# Reading a minibinder's interface with a bacterial HTH cro/C1-type protein

The target, a bacterial HTH cro/C1-type domain-containing protein: MGLVRLKIRELAAEKGWTLKEVADRSGVTYNTVKSYARRSELSMVDFTAIYKLARTFDVMIEDVVEILEE

The starting design, a 79-residue minibinder: QEAARAIVERFREPFREAEEGGDLEAFARLLVEFQKFFFELLSRSPSRGETREIIRRALRVAQTALRAYEALEERERRQ

Predicted structure:
Amino acid sequence: MGLVRLKIRELAAEKGWTLKEVADRSGVTYNTVKSYARRSELSMVDFTAIYKLARTFDVMIEDVVEILEE
Amino acid sequence: QEAARAIVERFREPFREAEEGGDLEAFARLLVEFQKFFFELLSRSPSRGETREIIRRALRVAQTALRAYEALEERERRQ
């Protein structure tokens, strides 16, 4: 049971960006962006990468991380 | 829950000290330790109201720390 996920696909859609474009703009590798966008739970992710994504989407880290309901 | 919240708050002072000292390596090590604590919190604590509040607080601490880390990296790059 995962407690959080990353709202990467939703934020990318709001900007009209592909995941490849998210990677190019953020400096996070495309493989990492794809992996983080696919995960239904977090176990080991890099906070630096999450921060770069938040900066790219012009939001806070807490806006990228969705706390899942029971 | 009180213990986890206290641990989150105890990270603030070391982050401040590392920022003031300009020690990128020490700062990076603190970020790794905070990250490990965060994922331990997620794995041990099923979704409860108080656990969610603690998670949000931890994310805010991370935001502040990472912003400071970025600023320190930029200063070192310009020197």
């Amino acid at each position: 049971m995962g407690l959080v996920r990353l709202k990467i696909r939703e934020l990318a859609a709001e900007k009209g960006w592909t995941l490849k474009e998210v990677a190019d703009r953020s400096g996070v590798t495309y493989n990492t962006v794809k992996s983080y966008a696919r995960r239904s739970e977090l176990s080991m992710v890099d906070f630096t990468a999450i921060y770069k994504l938040a900066r790219t989407f012009d939001v806070m880290i807490e806006d990228v991380v969705e706390i899942l309901e029971e | 829950q009180e213990a986890a919240r206290a641990i989150v708050e105890r990270f603030r002072e070391p982050f401040r000290e590392a920022e003031e000292g300009g020690d990128l390596e020490a700062f990076a090590r603190l970020l790794v330790e905070f990250q490990k604590f965060f994922f331990e919190l997620l794995s041990r604590s099923p979704s409860r109201g108080e656990t969610r509040e603690i998670i949000r607080r931890a994310l805010r601490v991370a935001q502040t720390a990472l912003r400071a880390y970025e600023a320190l990296e930029e200063r070192e790059r310009r020197q």

The binder's second and third helices lie against the site. Target Phe47 sits among several binder side chains, with target Tyr51 and Ile61 nearby. Target Leu3, Val4, Val65 and Ile67 offer further nonpolar surface, while target Arg55, Glu62 and Glu69 supply charges.

Every structure and outcome here comes from computation, not measurement. Each variant is compared with the parent sequence, meaning the best design so far.

## Leucine 66 to valine

Q: Binder Leu66, in helix 3, rests against target Phe47 and Tyr51. What does leucine 66 to valine do to affinity?

A: It lowers predicted affinity sharply, and no reliable bound arrangement emerges. Valine is shorter and less suited to a helix, so it may fail to reach the two rings.

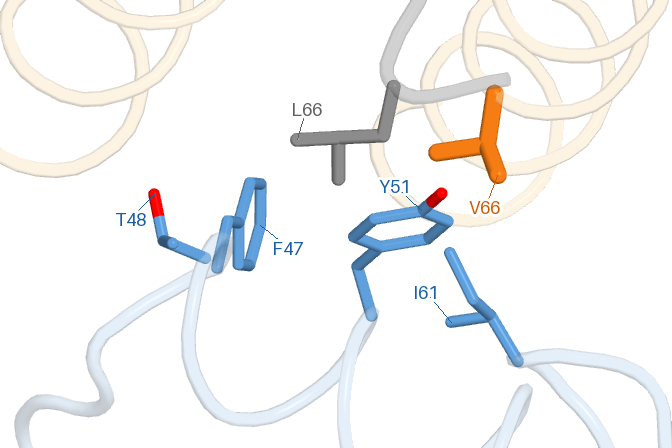
Leucine 66 to valine beside target Phe47, Thr48, Tyr51 and Ile61, with the old side chain gray, the new one orange and target residues blue. Dashes in these pictures mark polar contacts in a single prediction; the text follows the consensus of the predictions, so the two can differ.

## Glutamine 63 to asparagine

Q: Binder Gln63, in helix 3, touches target Met60 and Ile61 and hydrogen-bonds to the latter's backbone. Does glutamine 63 to asparagine cost us anything?

A: Yes, predicted binding falls. Asn63 keeps those contacts, but helix 2 loses some packing on target Met44, Val45 and Phe47, while helix 3 gains some on target Leu3 and Val4. Perhaps the binder must shift for the shorter amide to reach.

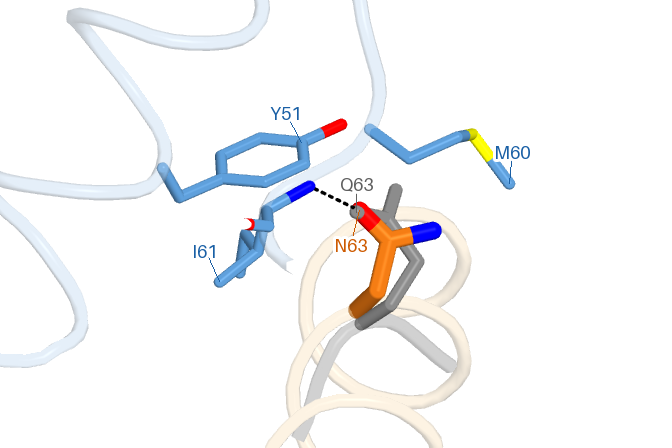
Glutamine 63 to asparagine, with target Tyr51, Met60 and Ile61.

## Arginine 52 to alanine

Q: Binder Arg52, early in helix 3, lies against target Ile67 and forms a salt bridge with target Glu69. Does arginine 52 to alanine compromise recognition?

A: No, predicted recognition improves. Ala52 touches target Glu69 and the binder repositions: its Phe38 reaches target Leu42, and its Arg48 meets target Leu3 and hydrogen-bonds to the backbone of target Leu68. Removing bulk seems to allow a fit worth more than the salt bridge. Ala52 joins the parent sequence.

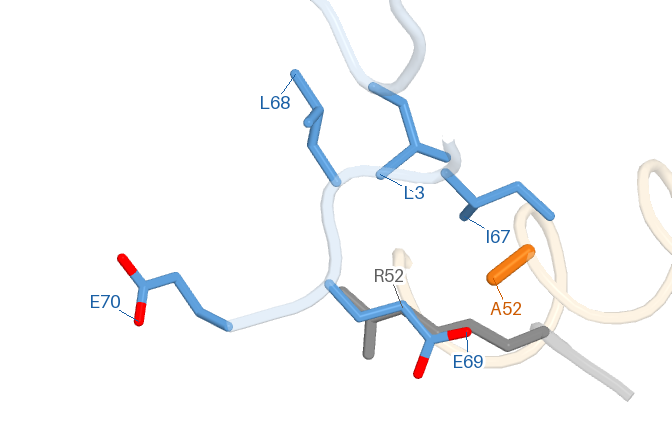
Arginine 52 to alanine, with target Leu3 and Ile67 through Glu70.

## Arginine 60 to lysine

Q: Binder Arg60, in helix 3, now only grazes target Glu62. Does arginine 60 to lysine favour binding or disfavour it?

A: Neither, the prediction suggests. Lysine keeps the charge and the marginal contact, which may explain the tolerance, although binder Gln35 loses its hydrogen bond to target Val45. We keep Arg60.

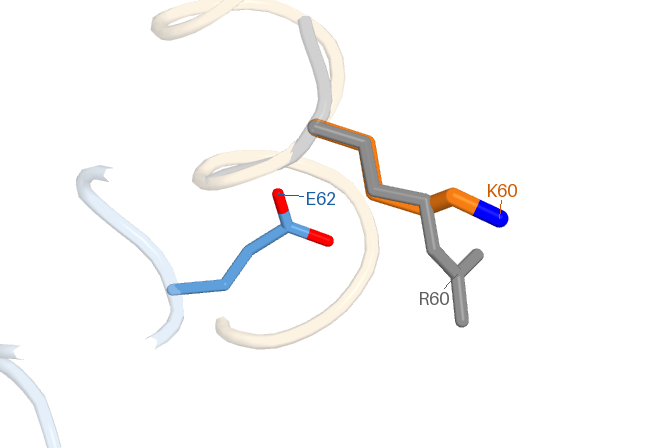
Arginine 60 to lysine, with target Glu62.

## Phenylalanine 39 to leucine and leucine 59 to alanine

Q: Binder Phe39, in helix 2, touches target Ser43, and binder Leu59, in helix 3, touches target Ile61 and Val65. Would phenylalanine 39 to leucine with leucine 59 to alanine improve, impair or maintain binding?

A: It is predicted to improve binding. Leu39 still meets target Ser43, while Ala59 only brushes the target. Binder Ala58 gains contact with target Phe47, and binder Gln63 with target Tyr51. Helix 3 may settle closer, though neither substitution can be credited alone. Both enter the parent sequence.

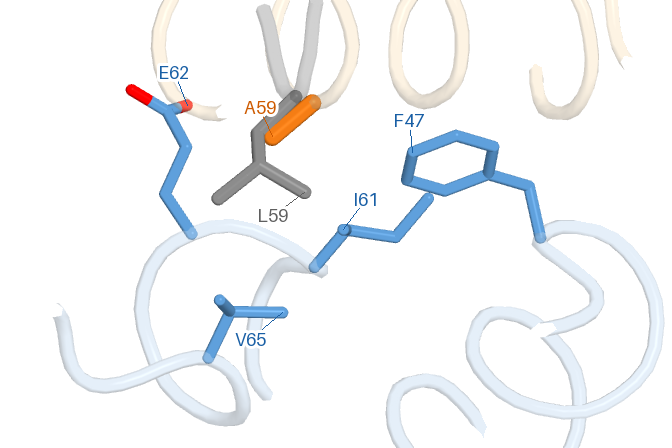
Leucine 59 to alanine, with target Phe47, Ile61, Glu62 and Val65.

## Alanine 58 to threonine and alanine 62 to glutamate

Q: Both alanines, in binder helix 3, touch target Phe47. Could alanine 58 to threonine with alanine 62 to glutamate boost binding?

A: No, predicted binding drops steeply, with no convincing complex. Added bulk and polarity probably suit the ring poorly, but either substitution could be responsible.

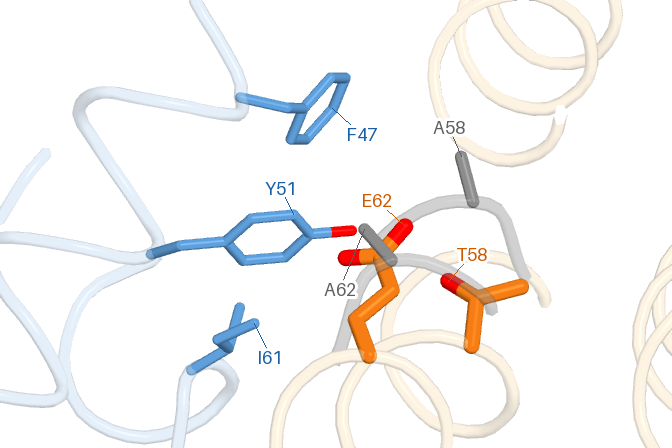
Alanine 58 to threonine and alanine 62 to glutamate, with target Phe47, Tyr51 and Ile61.

## Phenylalanine 38 to tyrosine and alanine 58 to isoleucine

Q: Binder Phe38 and Ala58 meet target Phe47 from helices 2 and 3. What do phenylalanine 38 to tyrosine and alanine 58 to isoleucine do to affinity?

A: Together they greatly lower predicted affinity. Both still touch target Phe47, but binder Phe34 loses that ring, and binder Gln35 loses its hydrogen bonds to the target backbone. Crowding by either newcomer may displace helix 2.

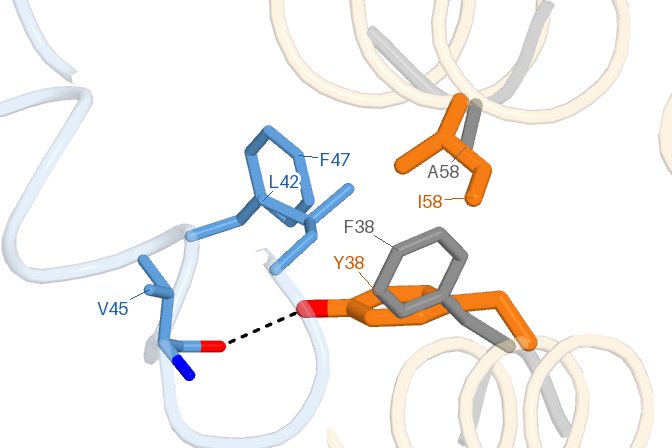
Phenylalanine 38 to tyrosine and alanine 58 to isoleucine, with target Leu42, Val45 and Phe47.

## Leucine 42 to phenylalanine

Q: Binder Leu42, in helix 2, leans on the target's own Leu42. Does leucine 42 to phenylalanine cost us any binding?

A: Yes, the predicted loss is large, and the binder cannot be placed reliably. A rigid aromatic ring is probably too big for this space.

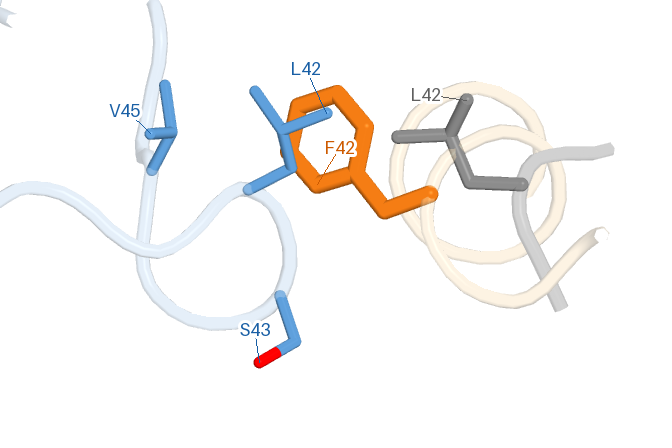
Leucine 42 to phenylalanine, laid onto the parent's pose, with target Leu42, Ser43 and Val45.

## Arginine 48 to serine and glutamate 70 to leucine

Q: In helix 3, binder Arg48 touches target Leu3 and Glu70. The binder's own Glu70 hydrogen-bonds to target Tyr51 and forms a salt bridge with target Arg55. Does arginine 48 to serine with glutamate 70 to leucine compromise recognition?

A: Yes, predicted recognition suffers severely, leaving no dependable complex. Serine lacks arginine's reach, and leucine cannot make glutamate's polar bonds; either loss might explain it.

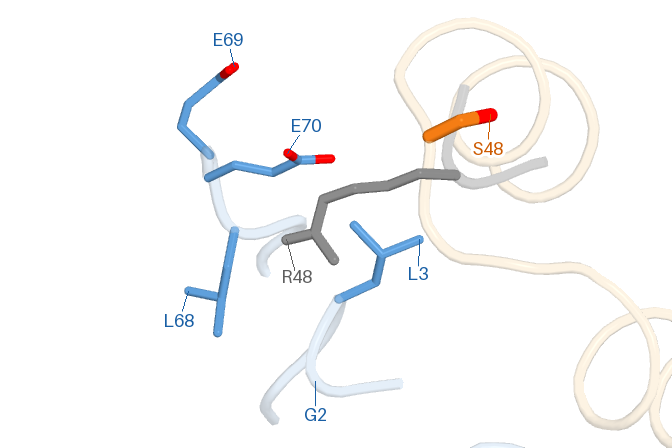
Arginine 48 to serine, laid onto the parent's pose, with target Gly2, Leu3 and Leu68 through Glu70.

## Arginine 56 to threonine

Q: Binder Arg56, in helix 3, lies against target Ile67. Does arginine 56 to threonine favour binding or disfavour it?

A: It strongly disfavours predicted binding. Thr56 makes no consistent target contact, and binder Arg48 loses target Leu3. Arginine's length probably provides packing that threonine cannot.

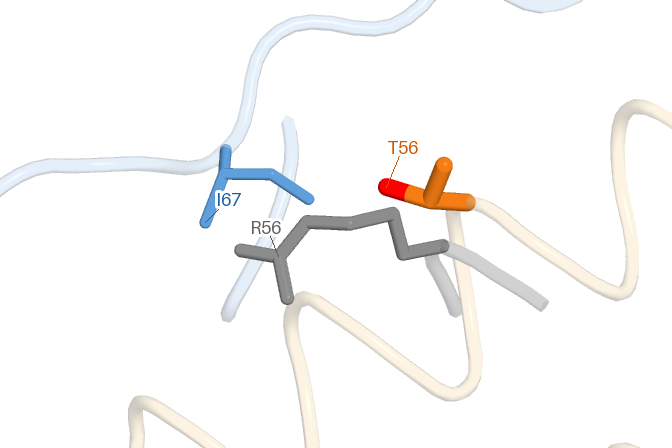
Arginine 56 to threonine, with target Ile67.

## Alanine 52 to methionine

Q: Binder Ala52 now just skims target Leu3 and Ile67. Estimate whether alanine 52 to methionine improves, impairs or maintains binding.

A: It is predicted to impair binding badly. Met52 does rest on target Ile67, but binder Thr51 loses target Leu3. Restoring bulk may undo the fit that alanine allows.

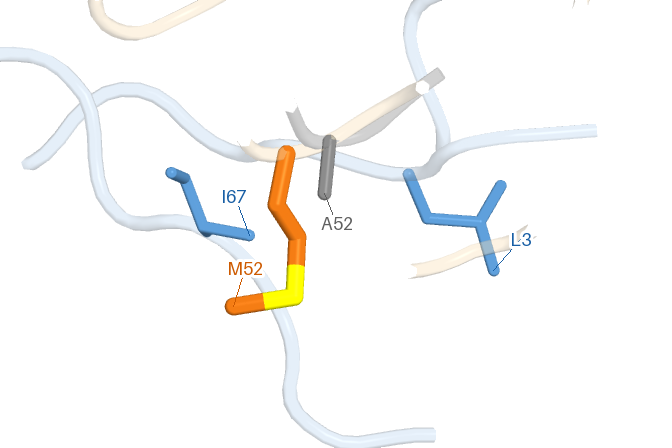
Alanine 52 to methionine, with target Leu3 and Ile67.

## Arginine 48 to tyrosine

Q: Binder Arg48 touches both ends of the target chain, at Leu3 and Glu70. Could arginine 48 to tyrosine boost binding?

A: No, predicted binding stays about level. Tyr48 keeps those partners, adds target Glu69 and hydrogen-bonds to the backbone of target Leu68. Another large side chain with a polar tip apparently serves as well. The parent sequence retains Arg48.

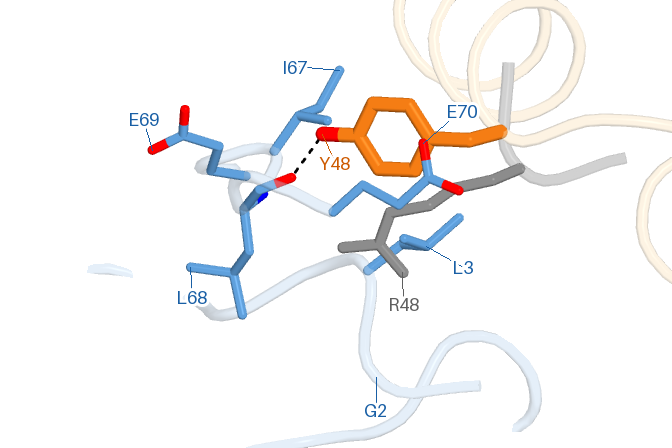
Arginine 48 to tyrosine, with target Gly2, Leu3 and Ile67 through Glu70.

## Glutamine 63 to isoleucine

Q: Binder Gln63 now touches target Tyr51, Met60 and Ile61, still hydrogen-bonding to the Ile61 backbone. Tell me what glutamine 63 to isoleucine does to affinity.

A: It lowers predicted affinity drastically, and the binder's placement becomes uncertain. Isoleucine's side chain cannot hydrogen-bond. Taken with the asparagine variant, this suggests that both the amide and its reach matter.

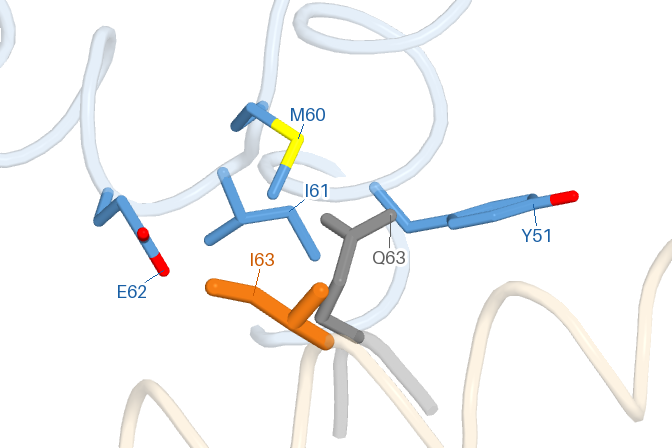
Glutamine 63 to isoleucine, with target Tyr51, Met60, Ile61 and Glu62.

## Leucine 66 to valine and arginine 67 to glutamate

Q: Binder Leu66 contacts target Phe47, Thr48 and Tyr51, while its neighbour Arg67 grazes that tyrosine. Does leucine 66 to valine with arginine 67 to glutamate cost us anything?

A: Yes, a great deal of predicted binding, and no trustworthy arrangement remains. Val66 alone is similarly damaging in the starting design, so we learn little about the charge reversal.

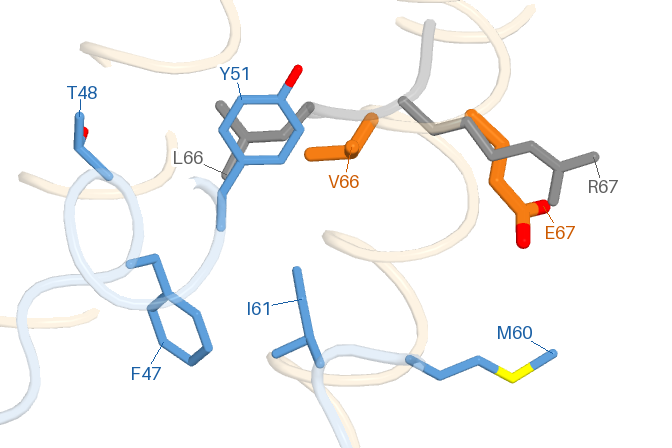
Leucine 66 to valine and arginine 67 to glutamate, with target Phe47, Thr48, Tyr51, Met60 and Ile61.

## Alanine 52 to tyrosine

Q: Binder Ala52 makes only glancing contact with target Leu3 and Ile67. Does alanine 52 to tyrosine compromise recognition?

A: Yes, predicted recognition declines, though less than with methionine. Tyr52 touches target Ile67 through Glu69 and hydrogen-bonds to the Leu68 backbone. However, binder Arg48 loses target Leu3, and binder Leu66 loses target Thr48. The local gains seem to cost the wider fit.

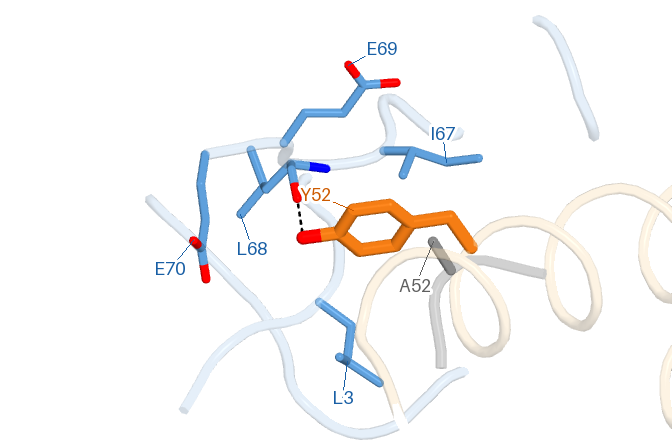
Alanine 52 to tyrosine, with target Leu3 and Ile67 through Glu70.

## Glutamine 35 to isoleucine

Q: Binder Gln35, in helix 2, hydrogen-bonds to the backbone of target Val45 and Phe47. Does glutamine 35 to isoleucine favour binding or disfavour it?

A: It heavily disfavours modelled binding, with no clear docking position. Those bonds probably help locate helix 2, and a hydrocarbon side chain cannot replace them.

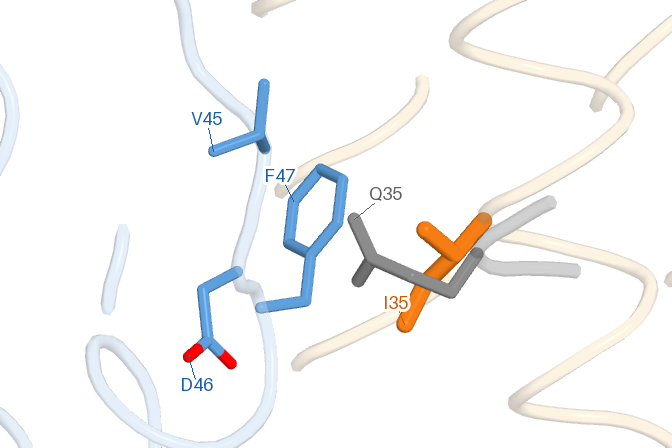
Glutamine 35 to isoleucine, with target Val45, Asp46 and Phe47.

## Arginine 56 to valine and glutamate 70 to aspartate

Q: Binder Arg56 touches target Ile67, and binder Glu70 bonds with target Tyr51 and Arg55. Would arginine 56 to valine with glutamate 70 to aspartate improve, impair or maintain binding?

A: It is expected to impair binding greatly. Asp70 keeps the hydrogen bond and salt bridge but loses packing on target Arg55, and Val56 scarcely reaches target Ile67. The earlier Thr56 variant makes position 56 a suspect, though both shortenings may contribute.

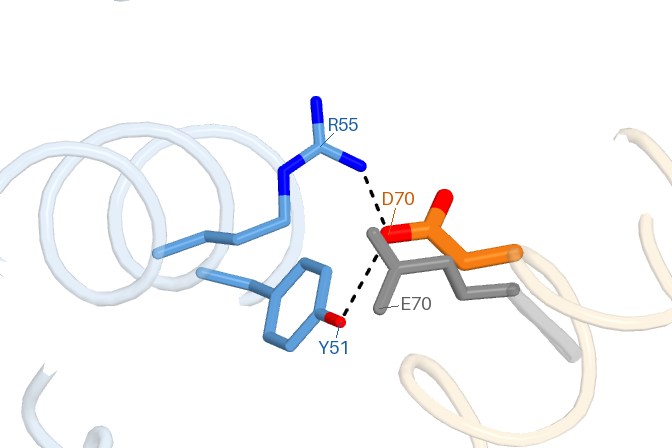
Glutamate 70 to aspartate, with target Tyr51 and Arg55.

## Leucine 42 to threonine

Q: Binder Leu42 still rests against target Leu42. Could leucine 42 to threonine boost binding?

A: Yes, predicted binding rises. Thr42 keeps that contact, while binder Ala52 gains target Glu69 and binder Ile55 gains target Leu3. A smaller side chain may permit a closer approach, consistent with phenylalanine's poor showing. Thr42 joins the parent sequence.

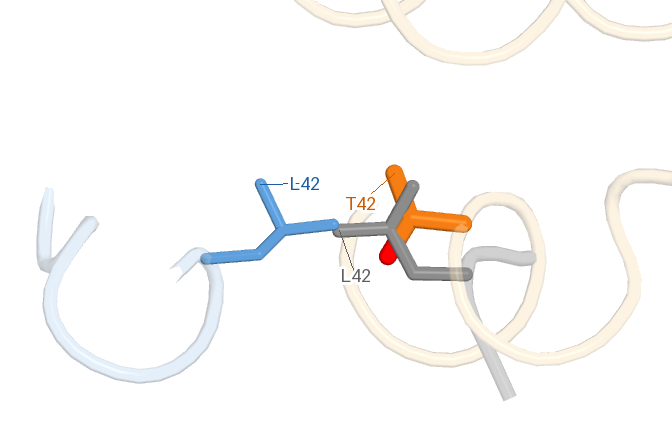
Leucine 42 to threonine, with target Leu42.

## Alanine 58 to isoleucine

Q: Binder Ala58 sits against target Phe47. What does alanine 58 to isoleucine, on its own, do to affinity?

A: It lowers predicted affinity steeply. Ile58 still touches the ring, and binder Ala59 gains target Ile61 and Glu62. However, binder Ile55 loses target Leu42, and binder Arg56 loses a salt bridge to target Glu69. The extra bulk probably shifts helix 3, and might suffice to explain the earlier result alongside Tyr38.

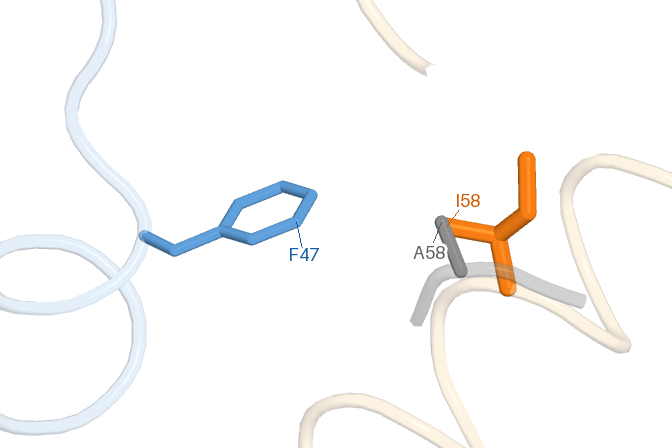
Alanine 58 to isoleucine, with target Phe47.

## What this target wants from a binder

The best design overall: QEAARAIVERFREPFREAEEGGDLEAFARLLVEFQKFFLELTSRSPSRGETAEIIRRAARVAQTALRAYEALEERERRQ

It carries phenylalanine 39 to leucine, leucine 42 to threonine, arginine 52 to alanine and leucine 59 to alanine, each a move to a smaller side chain. Its predicted binding is far better than the starting design's, and its interface is modelled with confidence.

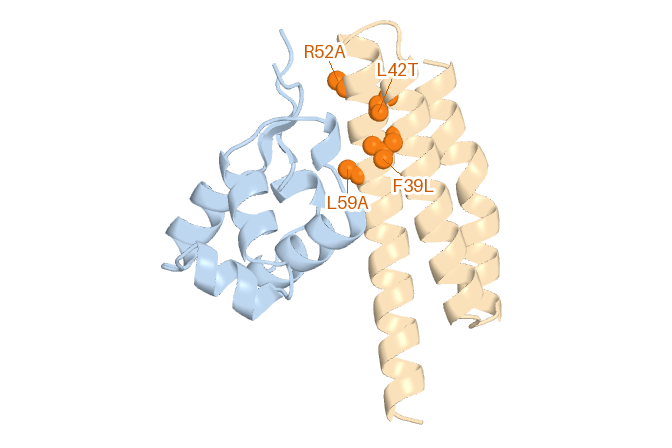
The whole final complex, with the target pale blue, the binder pale orange and the side chains that differ from the start as orange spheres.

The predictions favour a snug nonpolar enclosure for target Phe47, built from binder Phe34, Phe38 and Leu66, with Ala58 and Ala62 leaving room for the ring. They favour glutamines at binder positions 35 and 63, whose amides reach the target backbone. Binder Ile55 covers the nonpolar patch around target Leu3 and Val4, Arg56 reaches target Ile67 and Glu69, and binder position 48 accepts arginine or tyrosine. Binder Glu70 pairs with target Tyr51 and Arg55. The roles of binder Phe34, Phe38, Ile55, Ala62 and Glu70 are less certain, since none is varied alone.

The predictions also favour modest side chains at binder positions 42 and 52, and Leu39 with Ala59 as a pair. On the binder, they argue against adding bulk at 42, 52 or 58, shortening 56, 63 or 66, and replacing either backbone-binding glutamine with isoleucine. An extra local contact seems worth little when it disturbs the fit of the two helices.